The nanobody in this example covered a surface built mostly from β-strands on a bacterial TIGR03067 domain-containing protein. Threonines and valines lay along those strands, together with several arginines. All structures and binding effects described here were computed, and none was measured.

Target sequence: MARNSMVTAVLAVVLAGCAHASAGSAGVQPEPSASIAESSLAGHWQGTAWETGAHLIQGAAPIDVRLADDGTWRGTIGKASAAGTARMRKGRLVLTGTARTPDGRHDPVSYVLGGDSTRRWGEVVATFSGRPTHAEISLQKTSS

Starting nanobody sequence: EVQLVESGGGLVQAGGSLRLSCVASGIDSDLDDTAWYRQPPGNERDWVATIFDDSTYYADSVKGRFTVSRDNAKNTLYLQMNSLEPEDTATYYCWDIFNRIWGQGTLVTVSS

Folding the sequences together gives this model.
Amino acid sequence: MARNSMVTAVLAVVLAGCAHASAGSAGVQPEPSASIAESSLAGHWQGTAWETGAHLIQGAAPIDVRLADDGTWRGTIGKASAAGTARMRKGRLVLTGTARTPDGRHDPVSYVLGGDSTRRWGEVVATFSGRPTHAEISLQKTSS
Amino acid sequence: EVQLVESGGGLVQAGGSLRLSCVASGIDSDLDDTAWYRQPPGNERDWVATIFDDSTYYADSVKGRFTVSRDNAKNTLYLQMNSLEPEDTATYYCWDIFNRIWGQGTLVTVSS
């Protein structure tokens, strides 16, 4: 079942990059939040997206992604290759990006997950074949 | 609570341009993690574009023609739509990803 527990953390991202010469990129988060590195979230994450709601005609889609200390992530969702950026906001891990399906289309990824450094989960609007649907997401970190 | 109000829709000829706005209000409202969706007549909502921490993502059907942007001082998200086609006819919604809130929508009709 969906769990919506959240852990709040706050921190500037000054020390996270390998290129310390400049931290002034446009797009620095407007509200201070703990970085992916400071939240101990970087690593390999595996789990499922389970469609729910009136549009459900498919079972679970496996998720296999790697999340880096700088907040970039990549991997697979179902049969789609996926990539994007992530940040912490009010204790929730926000994964955003796109998934490229085998037929070449790009679907959005917009996951907002509660939990801790080893388990994340949430009920989200996920996109399957370009159409939004409700889904339960459950991920477990399997390695750093 | 967070509320989203879209505006700027209307009737436009094919090839034309239109700029939609989505204004967020309420306690802790912002547009850091926000998307545009559209619902063509008789169809389900389709993803259009996402803005996230100044990164932007676009559906294939609109890439190169639509641009999403944000004005944090006005707490407003914009969708600039250029080179409009009849297939762009839809009700357009903004969606707050973090708070899981939809706006009420604004209708765009593109005529031949």
């Amino acid at each position: 079942m969906a769990r919506n527990s959240m852990v709040t953390a706050v921190l500037a991202v000054v020390l996270a990059g390998c290129a310390h010469a400049s931290a002034g990129s446009a797009g620095v988060q407007p509200e201070p939040s703990a970085s992916i590195a400071e939240s101990s979230l970087a690593g390999h994450w595996q789990g499922t997206a389970w469609e729910t709601g009136a549009h459900l005609i498919q079972g679970a889609a496996p998720i296999d992604v790697r999340l880096a200390d700088d907040g970039t992530w990549r991997g697979t969702i179902g049969k789609a290759s996926a990539a994007g950026t992530a940040r912490m906001r009010k204790g929730r891990l926000v994964l955003t990006g796109t998934a490229r399906t085998p037929d070449g289309r790009h679907d959005p990824v917009s996951y907002v997950l509660g939990g801790d450094s080893t388990r994340r989960w949430g009920e989200v609007v996920a996109t399957f074949s370009g159409r939004p649907t409700h889904a339960e997401i459950s991920l477990q970190k399997t390695s750093s | 609570e967070v509320q989203l109000v879209e505006s700027g829709g209307g009737l436009v000829q094919a090839g034309g341009s239109l700029r939609l706005s989505c204004v967020a209000s309420g306690i802790d409202s912002d547009l850091d993690d926000t998307a545009w969706y559209r619902q063509p007549p008789g169809n389900e909502r389709d993803w259009v574009a996402t803005i996230f921490d100044d990164s932007t993502y676009y559906a294939d059907s609109v890439k190169g023609r639509f641009t999403v942007s944000r004005d944090n001082a006005k707490n407003t998200l914009y969708l600039q739509m250029n080179s409009l086609e009849p297939e762009d006819t839809a009700t357009y919604y903004c969606w707050d990803i973090f708070n899981r809130i939809w706006g009420q929508g604004t209708l765009v009709t593109v005529s031949s």

Residues were numbered sequentially along each chain, not by an antibody scheme. Each variant was made from the baseline, the best design up to that point, and compared with it. Substituted residues always belonged to the nanobody, and their contact partners to the target.

The first variant combined Phe52 to Trp in CDR2 with Arg100 to Gly in CDR3. Phe52 had rested on the target's Thr85, Ala86, Arg87, Val94 and Thr96, while Arg100 had hydrogen-bonded to the backbone of Glu123. The variant was a far poorer predicted binder and was discarded. The model could not place it reliably on the target. The larger indole may have crowded the strands, or glycine may have loosened CDR3, but the effects could not be separated.

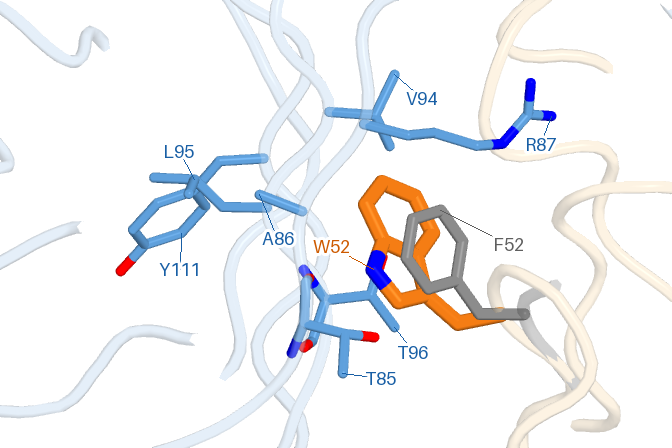
Phe52 to Trp, overlaid on the earlier pose near Thr85, Arg87, Val94 and Thr96, with the old side chain in gray, the new one in orange and target residues in blue. Only one of the repeated predictions is pictured each time, with dashes for its possible hydrogen bonds; the text counts only contacts that most of the models share.

Phe52 to His, made alone, replaced the same ring on the patch around Arg87 and Val94. Predicted affinity was much higher, and this design became the baseline. Histidine kept the packing and added hydrogen bonds to Thr96 and the backbone of Thr85. Elsewhere, the nanobody's Asp33 reached Val94 and its Ser55 bonded to Thr85. A compact ring with polar nitrogens probably suited this threonine-lined patch better than a purely hydrocarbon one.

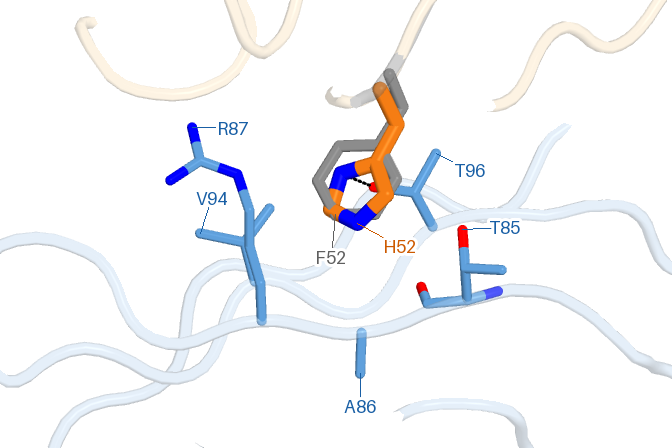
Phe52 to His beside the target's Thr85, Ala86, Arg87, Val94 and Thr96.

His52 to Val was then paired with Phe98 to Leu in CDR3. His52 had been bonded to Thr85 and Thr96, and Phe98 had lain against Arg89, Lys90, Arg92, Val94 and Val112. By the model, this variant was much less likely to bind, so neither substitution was kept. No dependable pose emerged. Both replacements exchanged a flat ring for a branched aliphatic group, and either could have left its site poorly filled.

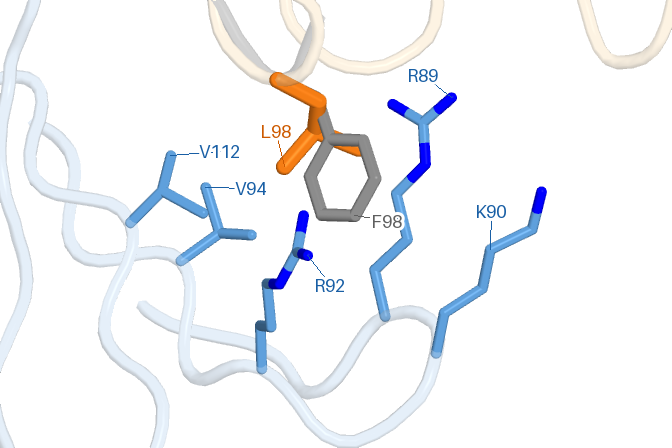
Phe98 to Leu, overlaid on the earlier pose among the target's Arg89, Lys90, Arg92, Val94 and Val112.

Another pair was Asp32 to Pro in CDR1 and Asp53 to Leu in CDR2. Both aspartates had met the target's Arg87, the former through a salt bridge and the latter through packing. The pair was expected to reduce affinity sharply and was dropped. The position of the bound nanobody became uncertain. Removing negative charge beside an arginine was a plausible cause, although proline might also have distorted CDR1.

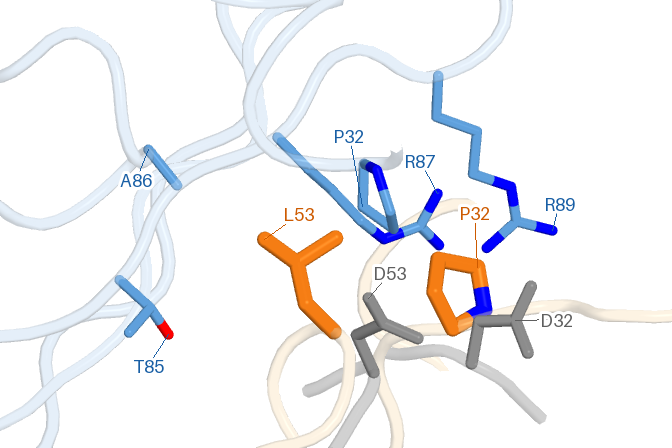
Asp32 to Pro and Asp53 to Leu, overlaid on the earlier pose near the target's Thr85, Arg87 and Arg89.

Ser55 to Gly and Tyr57 to Phe together removed hydroxyl groups from CDR2. Both residues had hydrogen-bonded to Thr85, and Tyr57 had also covered Gly84, Thr96, Gly97 and Thr98. Predicted affinity was about the same, and the baseline stood. Gly55 made no lasting contact, while Phe57 retained Gly97 and Thr98. The nanobody's Asp32 lost its salt bridge, but framework residues Tyr37, Arg45 and Trp47 gained contacts with Thr127, Pro132 and Gly130, respectively, which may have offset the losses.

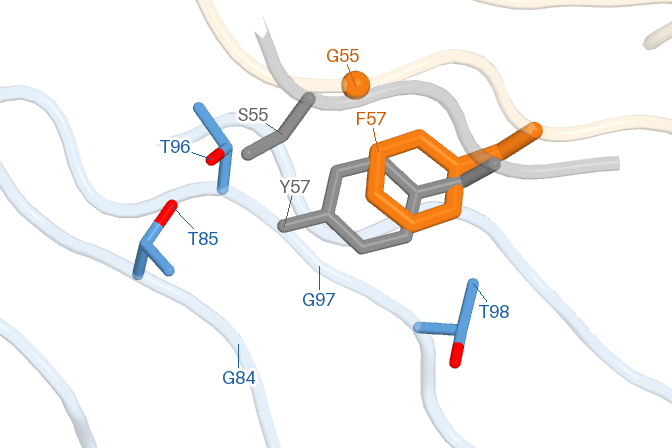
Ser55 to Gly and Tyr57 to Phe near the target's Gly84, Thr85, Thr96, Gly97 and Thr98.

Asp30 to Gln neutralized a CDR1 residue that had formed a salt bridge with Arg89. The result was neither a better nor a poorer predicted binder, and it was not adopted. Gln30 only grazed Arg89, and the pose shifted. The salt bridge thus appeared dispensable, perhaps because the nanobody's Asp33 had also paired with that arginine from the start.

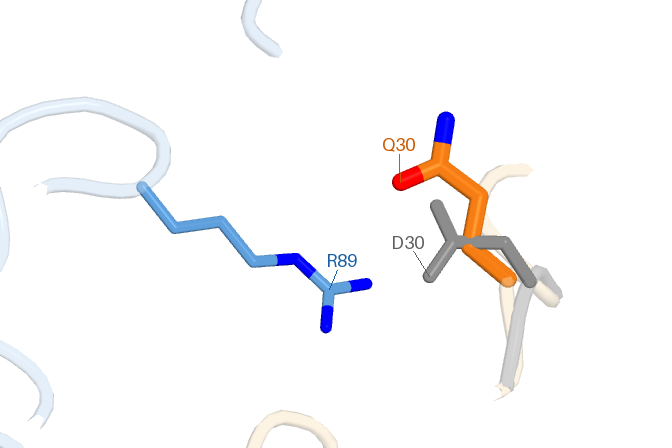
Asp30 to Gln beside the target's Arg89, with the old nanobody overlaid on the new pose.

Asp30 to Ser was combined with Ser55 to Asp, moving a negative charge from CDR1 to CDR2. The old residues had engaged Arg89 and Thr85, respectively. This variant was more likely to bind, by the model, and it replaced the baseline. Ser30 made little contact with Arg89, and Asp55 kept a hydrogen bond to Thr85. His52 lost its contacts with Ala86 and the Thr85 backbone. The contacts did not explain the gain, and neither substitution could be credited alone.

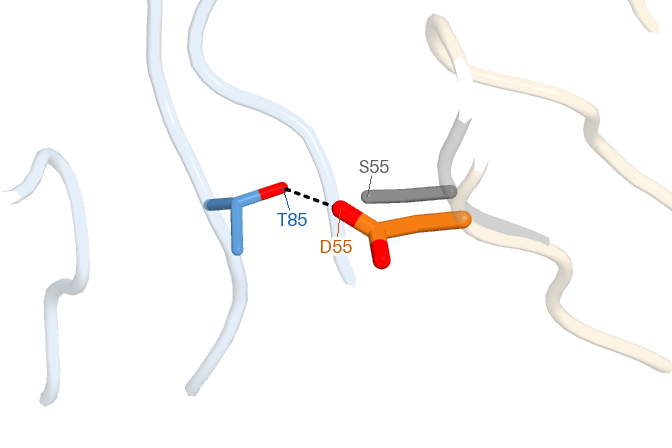
Ser55 to Asp beside the target's Thr85.

Phe98 to Tyr added a hydroxyl to the ring that lay between the target's Val94 and Val112 and its basic Arg89, Lys90 and Arg92. Predicted affinity was far lower, and phenylalanine stayed. Tyr98 lost the packing on Lys90 but kept the rest, and it hydrogen-bonded to Arg92 and the backbone of Arg89. These contacts gave little warning of so large a penalty. The hydroxyl may have been costly to bury or awkward to accommodate in a closely fitted site.

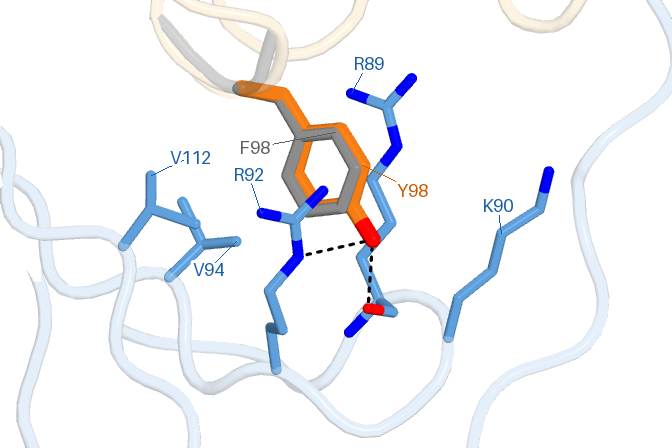
Phe98 to Tyr among the target's Arg89, Lys90, Arg92, Val94 and Val112, with the old nanobody overlaid on the new pose.

Tyr57 to Asp put a short acid in place of the CDR2 ring that had been lying over Thr96, Gly97 and Thr98. The substitution was expected to enhance affinity and was carried forward. Asp57 hydrogen-bonded to Thr98 and His106. The nanobody's Trp47 also settled against His106, and its Asp53 formed a salt bridge with Arg87. A carboxylate that accepted hydrogen bonds probably made better use of these polar neighbors than an aromatic ring had.

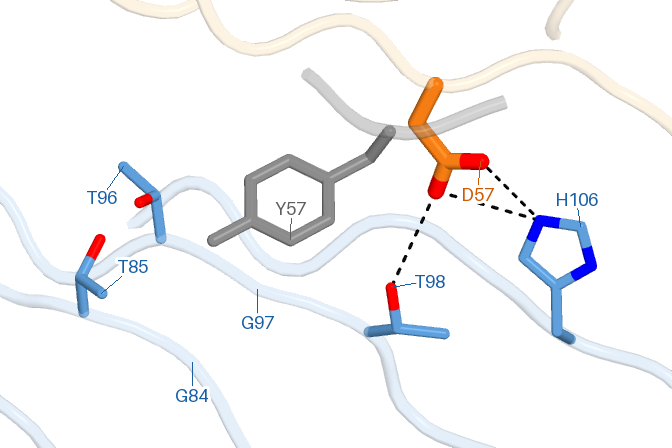
Tyr57 to Asp near the target's Thr96, Gly97, Thr98 and His106.

Ile97 to Thr made a CDR3 residue smaller and more polar where it had touched Ser110. The variant was about as likely to bind, by the model, so isoleucine was retained. Thr97 still packed on Ser110, and the nanobody's Ser30 gained a backbone hydrogen bond to Arg89. This small polar partner apparently did not require a large hydrophobic side chain.

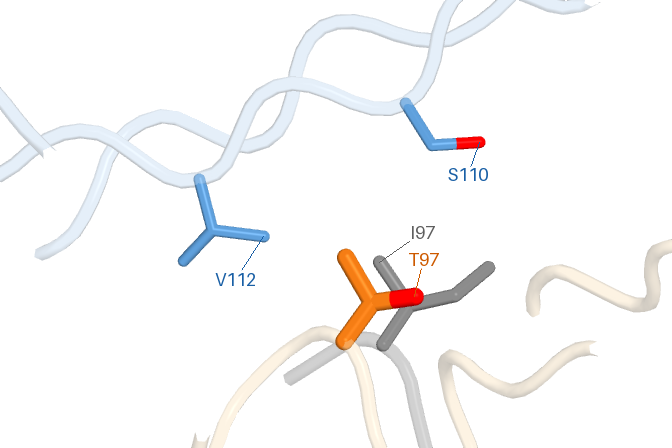
Ile97 to Thr near the target's Ser110 and Val112.

Ser30 to Arg was tested with Ile97 to Val. In the baseline, Ser30 hydrogen-bonded to Arg89 and Ile97 rested on Ser110. This was a much poorer predicted binder and was set aside. Neither new residue held a stable contact, the pose moved, and framework contacts with the target's Thr127, Gly130 and Pro132 disappeared. Repulsion between Arg30 and the target's Arg89 seemed the likelier cause, since threonine, similar in size to valine, had been tolerated at position 97. Neither change was tested alone, however.

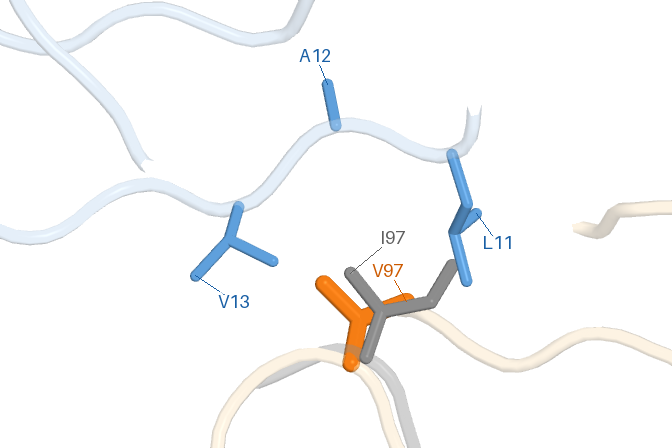
Ile97 to Val with the target's Leu11, Ala12 and Val13, and the old nanobody overlaid on the new pose.

Asp57 to Thr exchanged the carboxylate bonded to Thr98 and His106 for a neutral hydroxyl. Predicted affinity was lower, and aspartate remained. Thr57 merely brushed Thr98 and made neither hydrogen bond. This suggested that the advantage of aspartate came from its carboxylate, since being small and polar was not enough.

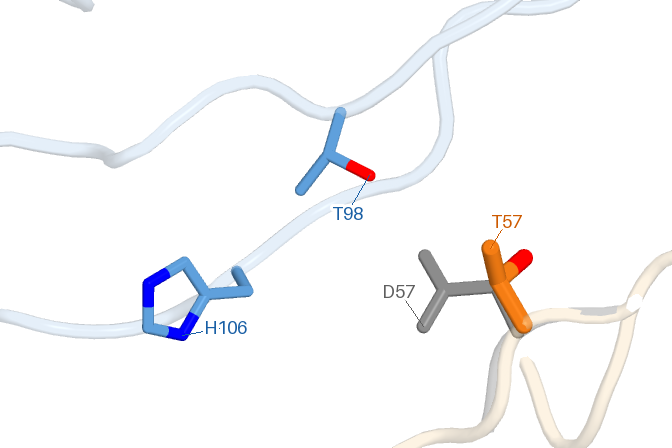
Asp57 to Thr near the target's Thr98 and His106.

Phe98 to Leu was next made by itself. The ring had packed on Arg89, Lys90, Arg92, Val94 and Val112, and the residue also made a backbone hydrogen bond with Arg92. Leucine was expected to reduce affinity greatly and was rejected. The nanobody took a different pose, in which Leu98 touched only Val112. A flat ring was probably needed to span the valines and the long stems of the basic side chains. This substitution could also have accounted for the earlier result with Val52, leaving the effect of that valine unknown.

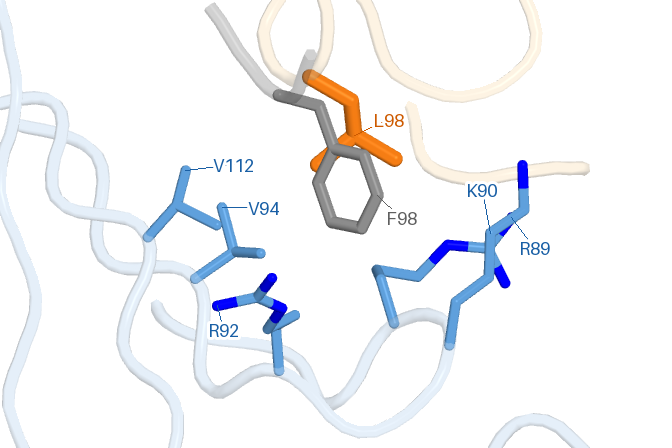
Phe98 to Leu with the target's Arg89, Lys90, Arg92, Val94 and Val112.

Asp28 to Glu lengthened a CDR1 acid that had packed against Lys90 and formed a salt bridge with it. Predicted affinity hardly changed, and the baseline was kept. Glu28 scarcely reached the lysine. An ion pair with a flexible loop side chain may have contributed little, because water competes well for such charges.

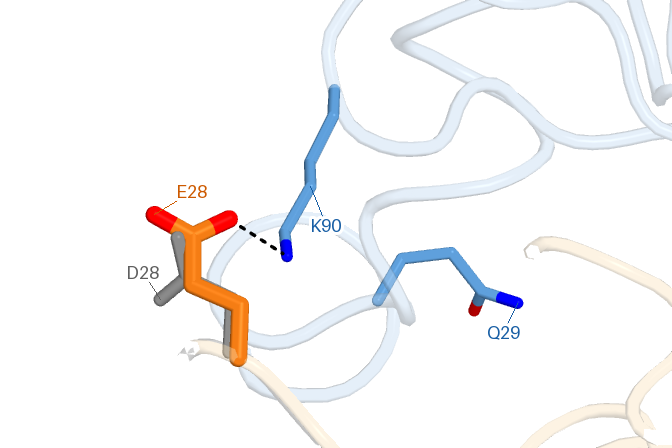
Asp28 to Glu near the target's Gln29 and Lys90.

Arg100 to Asn shortened and neutralized the CDR3 residue that had met Glu123 through packing, a salt bridge and a hydrogen bond to its backbone. The variant was a comparable predicted binder and did not displace the baseline. Asn100 had no persistent partner, so those interactions seemed to add little. That cast more suspicion on Trp52 in the first variant, although glycine at position 100 need not behave like asparagine.

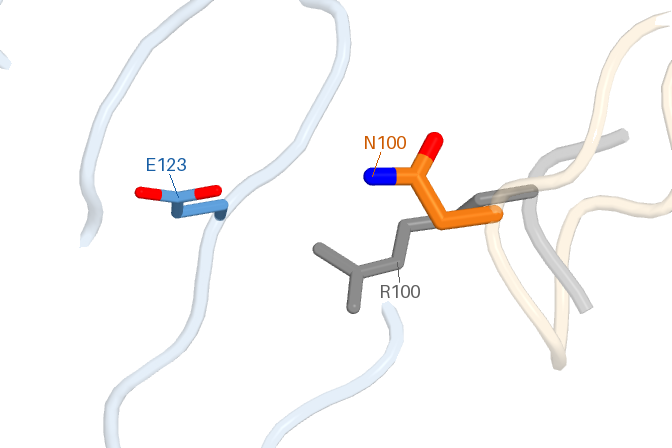
Arg100 to Asn beside the target's Glu123.

Tyr58 to His altered a CDR2 residue whose backbone hydrogen-bonded to the target's His106. The substitution was expected to leave affinity essentially unchanged and was not taken up. His58 made the same bond, as was reasonable for an interaction that did not involve the side chain.

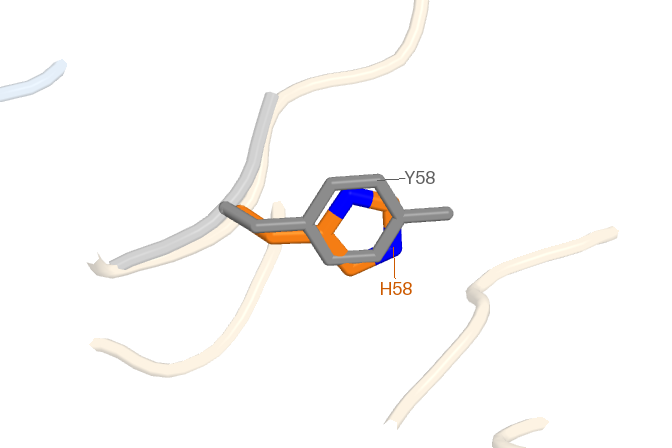
Tyr58 to His, with no target residue close enough to be drawn.

The best design overall carried Asp30 to Ser, Phe52 to His, Ser55 to Asp and Tyr57 to Asp. It was a far better predicted binder than the starting nanobody, and its interface was modelled with confidence. In this complex, His52 still packed on Thr96 but now hydrogen-bonded to Ser110, while Asp55 had no steady target contact.

Final nanobody sequence: EVQLVESGGGLVQAGGSLRLSCVASGIDSSLDDTAWYRQPPGNERDWVATIHDDDTDYADSVKGRFTVSRDNAKNTLYLQMNSLEPEDTATYYCWDIFNRIWGQGTLVTVSS

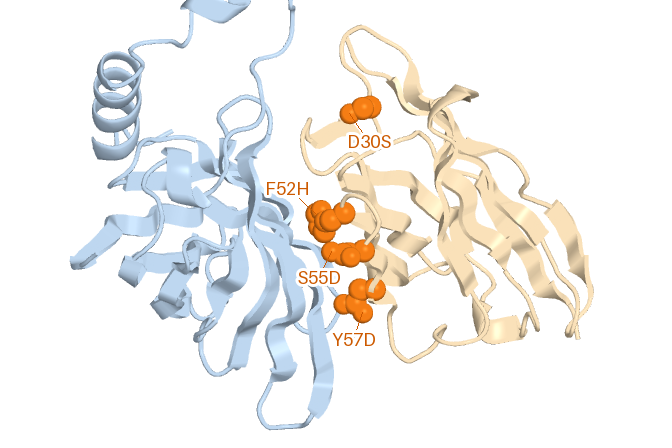
The final complex, with the target in pale blue, the nanobody in pale orange and side chains that differ from the start as orange spheres.

Against this target, the predictions favored phenylalanine at nanobody position 98, packed among the target's valines and basic side chains, and both tyrosine and leucine were heavily penalized there. They favored a compact polar ring, histidine, at position 52 near Thr96, and aspartate at position 57 to bond with Thr98 and His106. The nanobody's Asp33 and Asp53 complemented the target's Arg87 and Arg89, and its framework residues Tyr37, Glu44, Arg45, Asp46 and Trp47 covered the region from Thr127 to Pro132, though none of these was tested alone. Positions 28, 30, 58, 97 and 100 each tolerated a replacement. Evidence from paired substitutions argued, less firmly, against tryptophan at position 52, against removing the acids near Arg87, and against placing a positive charge opposite Arg89.